# Side-chain swaps in a nanobody designed against Campylobacterota cytochrome c

The starting design was a 117-residue nanobody (VHH), modelled against cytochrome c from Campylobacterota. All structures were computed, and the binding outcomes were derived from those models rather than measured.

Target sequence: MKKVFNITISTLLGLTLITTTLSADVTKGKKIYNQKLKAKCGISGKNFAIKHSQDEWEEIYDSGKLNDEIKKICHGSSIDEKSLPHIYDFAYENANDS

Starting nanobody: QVQLVESGGGLVQAGGSLRLSCAASGITFSDYNMAWYRQDPGKQRALVARIFTDGSTYYDDSVKGRFTISRDNAKNTVHLQMNSLKPEDTAVYYCNAIDADTGVEYWGQGTQVTVSS

In silico complex, binder last:
């Protein structure tokens, strides 16, 4: 009875916290895109994100090429380094295979 | 078939004005975000100005207060009024159209603007 109760509470609380954190990061990436890139790129965040699959966005980000890809999609526009993880989270979660 | 046809480029003295026009056909013009880009020799195209389907605008800092983008959805045209021109404004200017919903993109062939000192 004590082990089952502890496992259930920990699992539920852990899942809730993880979900809330992931949602906050994606929302921040969407906001940053709309504020800093949308006007320069001329496309919605959705149409930006569907340019690649999740695996492709991950490869681009892990290789340090996300700003290069933003420049390609957005015809020379780039973004500050602190914004890149948030743009990545947004693009990954809204990729063409998600 | 989609066509974007630029006009209004040419030679002008510094301090002068030009008005670029882009006539669009083969699209539902009111659904497109329209823009002007410029290209310098050996460089990538750079955004000069954009006008969205709702009429809101964006300008590169180098042209704010000197250039004005406008659209006429009844005539399927976008314009760039270029005032107080400088030799640095010399470039090929391209009309760009992006479907606001699908992201499908079209380019014109470009028009030369040359500003002499």
């Amino acid at each position: 009875m004590k082990k089952v109760f502890n496992i259930t509470i920990s699992t539920l609380l852990g899942l809730t916290l993880i979900t809330t954190t992931l949602s906050a990061d994606v929302t921040k990436g969407k906001k940053i895109y709309n504020q800093k890139l949308k006007a320069k790129c001329g496309i919605s965040g959705k149409n930006f994100a569907i340019k690649h699959s999740q695996d492709e966005w991950e490869e681009i980000y892990d290789s340090g090429k996300l700003n290069d890809e933003i420049k390609k999609i957005c015809h020379g526009s780039s973004i500050d380094e602190k914004s890149l993880p948030h743009i990545y989270d947004f693009a990954y979660e809204n990729a063409n295979d998600s | 078939q989609v066509q974007l046809v630029e006009s209004g480029g040419g030679l002008v003295q510094a301090g002068g004005s030009l008005r670029l026009s882009c006539a669009a056909s083969g699209i539902t013009f009111s659904d497109y975000n329209m823009a002007w880009y410029r290209q310098d020799p050996g460089k990538q195209r750079a955004l000069v100005a954009r006008i969205f389907t709702d009429g809101s605008t964006y300008y590169d800092d180098s042209v704010k207060g000197r250039f004005t983008i406008s659209r006429d959805n009844a005539k399927n045209t976008v314009h760039l009024q270029m005032n107080s021109l400088k030799p640095e404004d010399t470039a090929v200017y391209y009309c760009n159209a992006i479907d606001a919903d699908t992201g499908v993109e079209y380019w014109g062939q470009g028009t030369q603007v040359t500003v002499s000192s």

Numbering is sequential along each chain, not by an antibody scheme. The binder sat mainly over target residues Ala39 to Ile43. Its Asn33 (CDR1) and Arg50 (CDR2) hydrogen-bonded to the target backbone there, while Leu47, Phe52, Tyr58 and Ile98 packed around them. In CDR3, the Asp101 backbone bonded to target Asn47, and Glu105 bonded to target His75, which also touched framework residues Tyr37 and Trp107.

## R50L and A100H

Carrying R50L and A100H, the binder was predicted to bind less well than the starting design. Arg50 had hydrogen-bonded to the backbone of target Ala39 and Lys40 and packed against Gly42, whereas Ala100 in CDR3 had only grazed target Asn47. Leucine cannot make those side-chain bonds, but the variant could not be placed reliably, and either swap may have contributed.

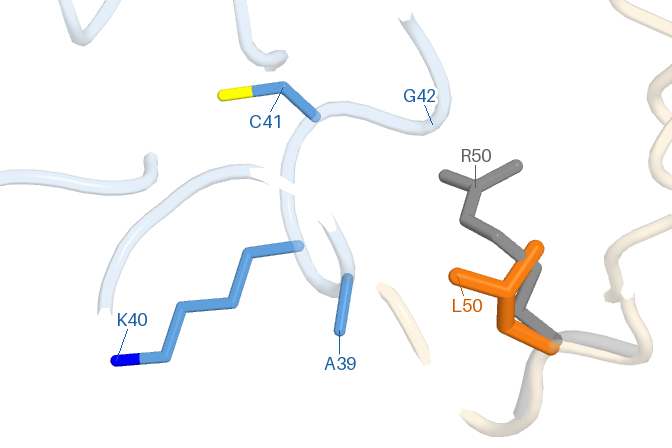
R50L overlaid on the earlier pose near target Ala39 to Gly42, with the old side chain gray, the new one orange and target residues blue. These views use one predicted model apiece and draw its polar contacts as dashes; a bond that most other predictions lack is treated as absent in the text.

## R50G

Incorporating R50G alone sharply reduced predicted affinity and left the pose uncertain. Glycine removed the whole side chain, suggesting that arginine's hold on the target backbone helped anchor the binder.

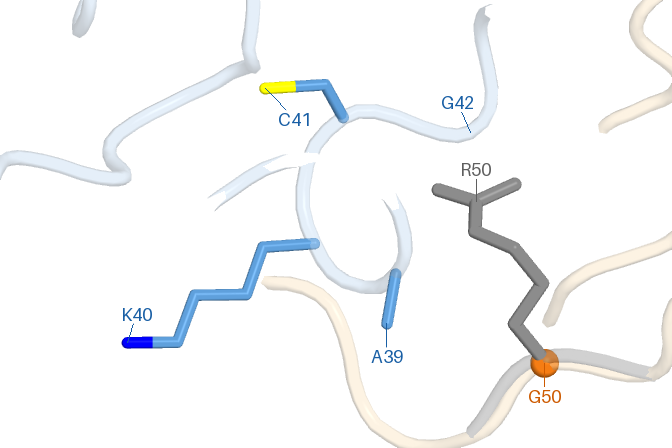
R50G overlaid on the earlier pose near target Ala39 to Gly42.

## G103D and E105H

The predicted result of G103D with E105H was much worse binding. In CDR3, Gly103 had lightly brushed target Ile43 and Asn47, and Glu105 had bonded and packed with target His75. No dependable pose emerged. Crowding by the new aspartate and loss of the glutamate's bond were both plausible causes.

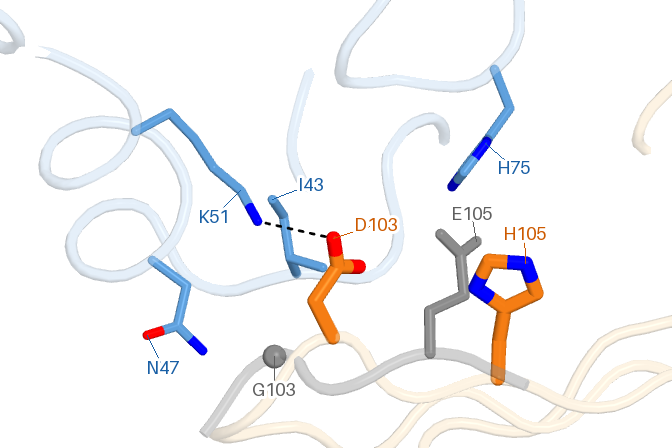
G103D and E105H with target Ile43, Asn47, Lys51 and His75.

## T102H

With T102H, the binder was expected to bind worse. Thr102 in CDR3 had scarcely reached target Asn47, yet the variant had no clear pose. So faint a contact did not explain the loss, although the larger ring may have fitted poorly.

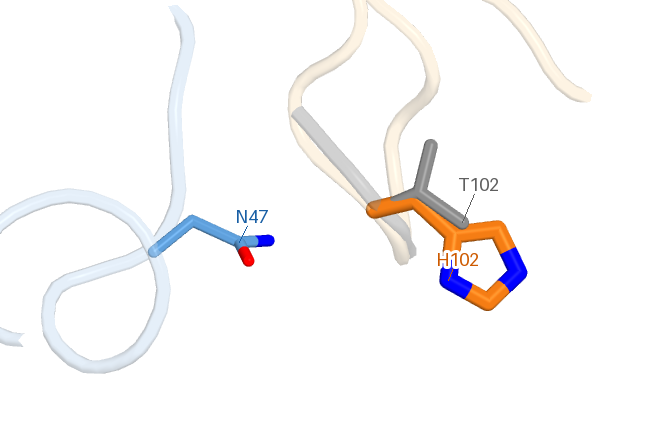
T102H overlaid on the earlier pose beside target Asn47.

## R50N

For R50N, computed affinity fell far below that of the best design so far, still the starting design. Asparagine can donate hydrogen bonds, but it was probably too short to reach the backbone of target Ala39 and Lys40. The binder's placement was again uncertain.

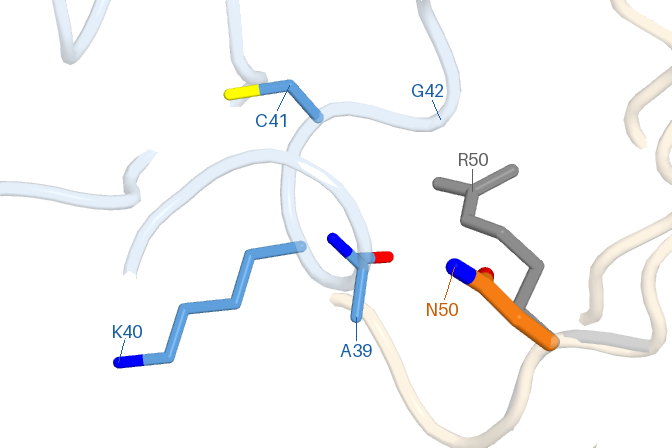
R50N overlaid on the earlier pose near target Ala39 to Gly42.

## Y58F and G103L

Carrying Y58F and G103L, the binder was severely impaired in predicted binding and lacked a reliable pose. Tyr58 in CDR2 had rested against target Ala39 and Lys40, and phenylalanine kept its ring but not its hydroxyl. Leucine added bulk where Gly103 had skimmed target Ile43 and Asn47. The two effects could not be separated.

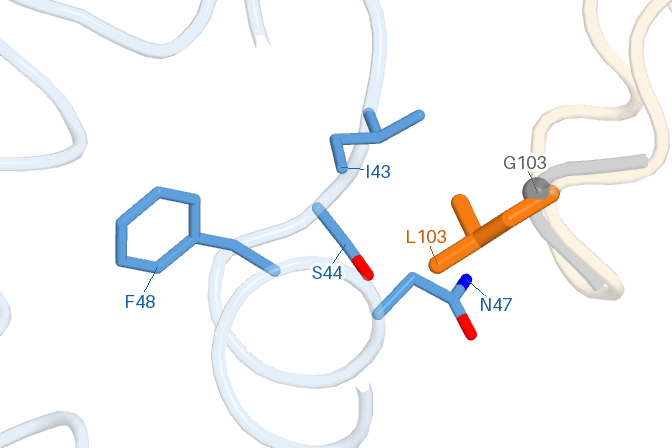
G103L overlaid on the earlier pose near target Ile43, Ser44, Asn47 and Phe48.

## I98N

Introducing I98N greatly lowered modelled affinity, and no convincing pose remained. Ile98 in CDR3 had packed against target Gly42 and Ile43. A polar amide probably suited this nonpolar patch poorly, since burying it costs hydrogen bonds to water.

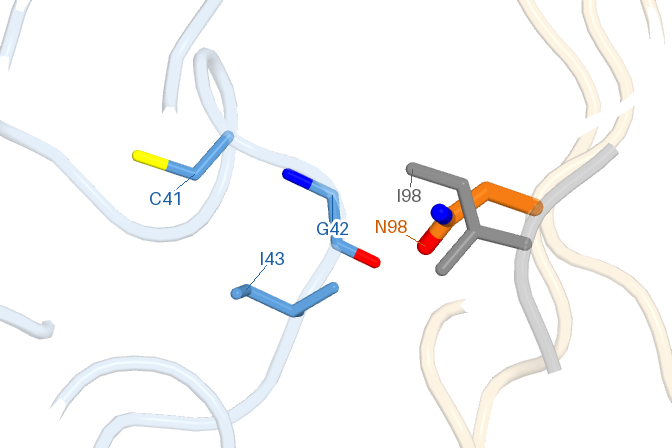
I98N with target Cys41, Gly42 and Ile43.

## R50K

The prediction for R50K was much worse, with the pose unresolved. Lysine preserved the positive charge and most of the length, so these were apparently not enough. Arginine's flat guanidinium group, with several donors, seemed better suited to bridging the backbone of target Ala39 and Lys40.

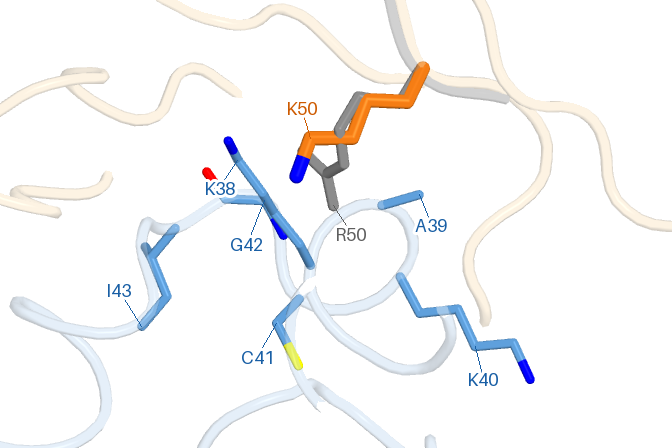
R50K overlaid on the earlier pose near target Lys38 to Ile43.

## S56E and T102Q

With S56E and T102Q, the binder was predicted to bind better, and this variant became the best design so far. Ser56 in CDR2 had made no stable contact, whereas Glu56, longer and negatively charged, formed a salt bridge with target Lys38. Gln102 bonded through its backbone to target Lys51, where threonine had only grazed Asn47.

The pose also shifted. Binder Phe52 moved from target Ala39 to Lys38 and Gly42, and Leu47 gained contact with Ala39. Binder Arg50 lost its bond to target Lys40, and Tyr37 left His75. The new polar contacts probably outweighed these losses, but neither swap could be credited alone.

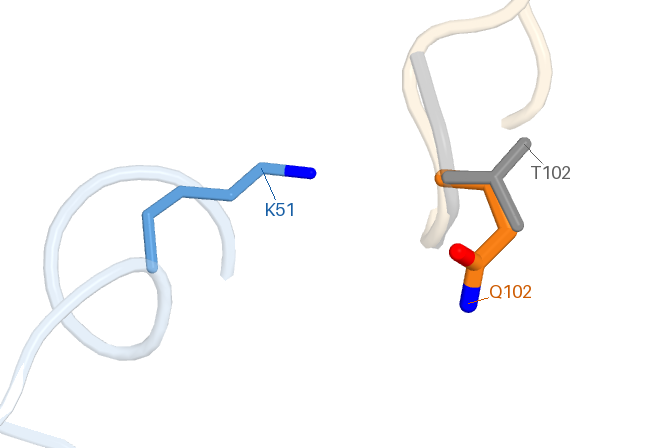
T102Q beside target Lys51, with the previous binder overlaid on the new pose.

## A100T

For A100T, predicted affinity was lower than in the best design so far. In the shifted pose, Ala100 bonded through its backbone to target Asn47, and threonine kept that bond. Neighbouring Asp101, however, lost its bonds to target Asn47 and Lys51, suggesting that the branched side chain disturbed the loop.

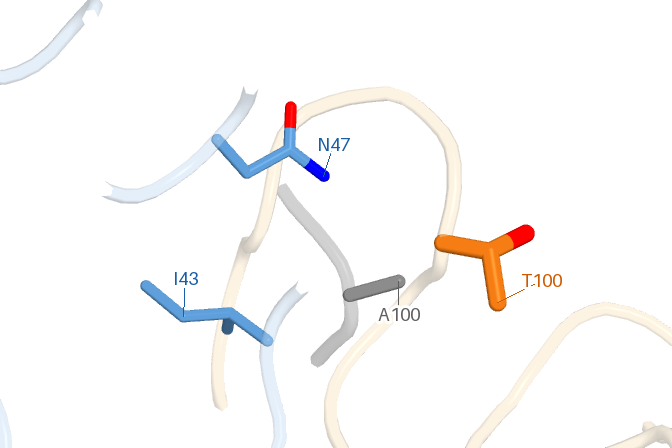
A100T with target Ile43 and Asn47.

## D101N

Carrying D101N, the binder was greatly improved in predicted binding, and the swap was kept. Asn101 retained the backbone bond to target Lys51 but lacked aspartate's side-chain bond to Asn47, so the contacts did not explain the gain. One possibility was that a neutral side chain cost less to draw out of water than a carboxylate.

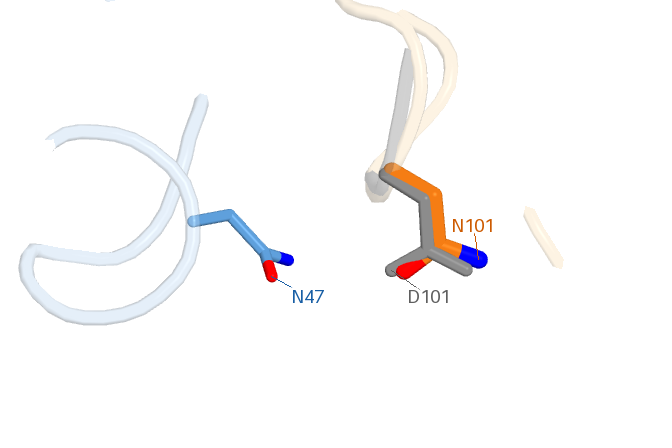
D101N beside target Asn47.

## F52L and Y58L

Incorporating F52L and Y58L cut expected affinity steeply and left no trustworthy pose. In CDR2, Phe52 had lain against target Lys38 and Gly42, and Tyr58 against Ala39. Leucine is hydrophobic too, but may not have covered this surface as the flat rings did. Which ring mattered more was unclear.

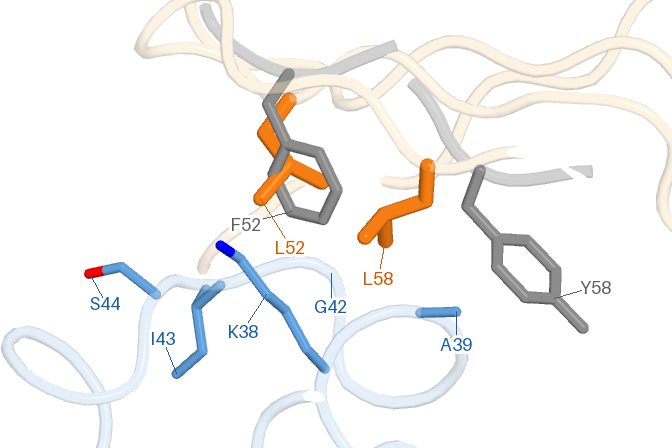
F52L and Y58L with target Lys38, Ala39, Gly42, Ile43 and Ser44.

## F52L and E105D

The modelled outcome of F52L with E105D was far worse. Leu52 touched target Ala39 instead of Lys38 and Gly42, and the shorter Asp105 hydrogen-bonded to target His75, where glutamate had packed.

Several starting contacts returned: binder Tyr37 with target His75, and binder Arg50 and Tyr58 with target Lys40. Meanwhile, the binder lost Glu56's salt bridge, Ala100's bond to Asn47 and Leu47's contact with Ala39. Together, the swaps appeared to restore a less favorable arrangement, despite the added hydrogen bonds.

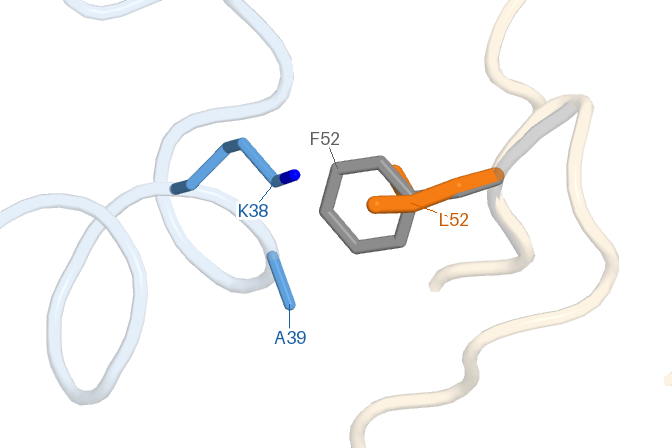
F52L near target Lys38 and Ala39, with the previous binder overlaid on the new pose.

## F52H and Q102K

With F52H and Q102K, the binder was predicted to bind much worse and could not be positioned with confidence. Histidine put a smaller, more polar ring where Phe52 had packed against target Lys38 and Gly42. Lysine brought positive charge where the Gln102 backbone had bonded to target Lys51. Poorer packing, repulsion or both could have been responsible.

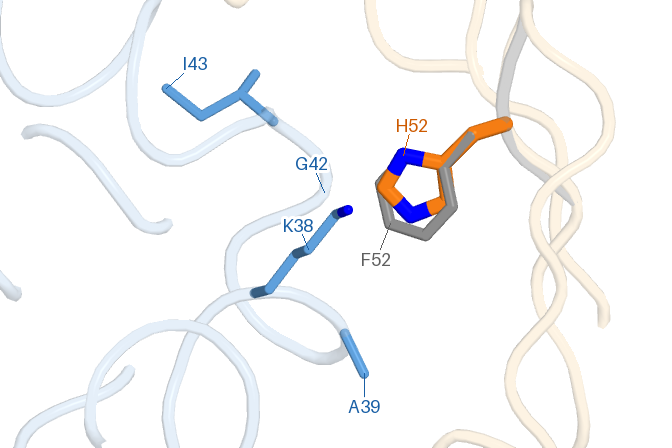
F52H overlaid on the earlier pose near target Lys38, Ala39, Gly42 and Ile43.

## N101I

For N101I, computed affinity rose above that of the best design so far, and the swap was carried forward. Ile101 made the same backbone bond to target Lys51, so no new contact accounted for the improvement. The progression from aspartate through asparagine to isoleucine suggested that this position preferred a less polar side chain.

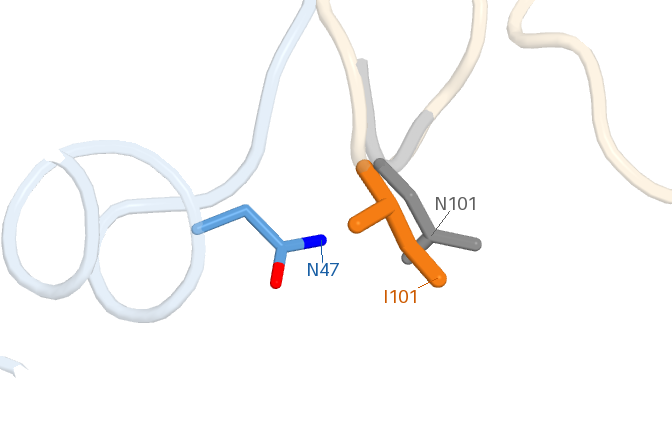
N101I beside target Asn47.

## R50V and E56Q

Carrying R50V and E56Q, the binder was heavily impaired in predicted binding, with no settled pose. Valine could not reproduce Arg50's bond to the backbone of target Ala39, and neutral glutamine could not form Glu56's salt bridge with target Lys38. Given the earlier swaps at position 50, losing arginine may have sufficed.

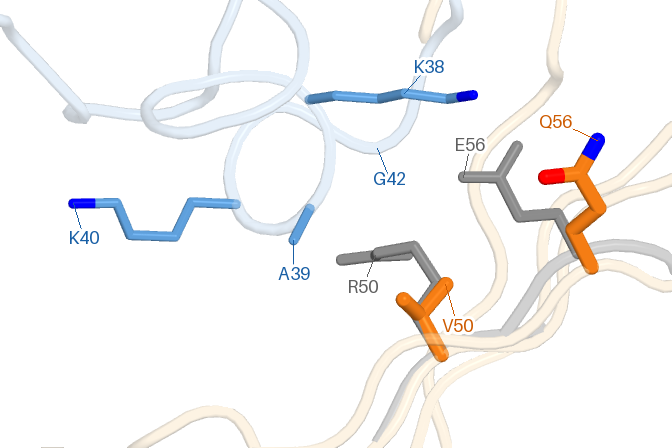
R50V and E56Q overlaid on the earlier pose near target Lys38, Ala39, Lys40 and Gly42.

## The final design and what the target favored

The best design overall carried S56E, D101I and T102Q. It had a confidently modelled interface and was predicted to bind far better than the starting design.

Final nanobody: QVQLVESGGGLVQAGGSLRLSCAASGITFSDYNMAWYRQDPGKQRALVARIFTDGETYYDDSVKGRFTISRDNAKNTVHLQMNSLKPEDTAVYYCNAIDAIQGVEYWGQGTQVTVSS

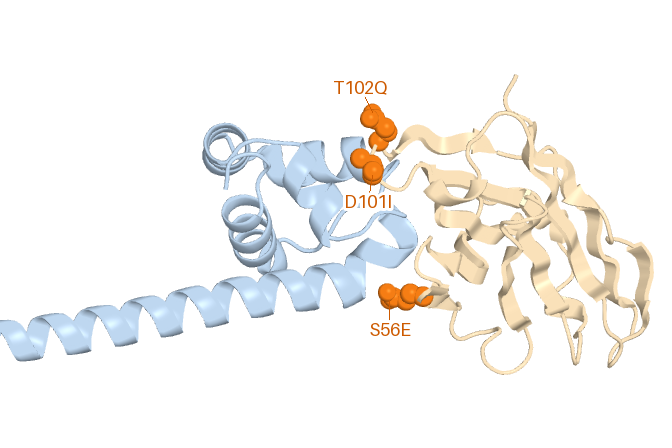
The whole final complex, with the target pale blue, the binder pale orange and the side chains changed from the start as orange spheres.

The predictions favored a binder that gripped the backbone of target Ala39 and Gly42 through Arg50 and Asn33, with nonpolar Ile98 alongside. Even lysine did not substitute for Arg50. They also favored aromatic rings at binder positions 52 and 58, an acidic residue at 56 facing target Lys38, and Glu105 against target His75, although these were only changed in pairs.

In CDR3, binder residues 100 to 103 held target Asn47, Lys51 and His75 through backbone hydrogen bonds. The preferred side chains were small at 100, uncharged and ideally hydrophobic at 101 and, on paired evidence only, glutamine at 102 and glycine at 103. The predictions argued against replacing Arg50, making position 98 polar, keeping aspartate at 101, or placing threonine at 100 or histidine at 102.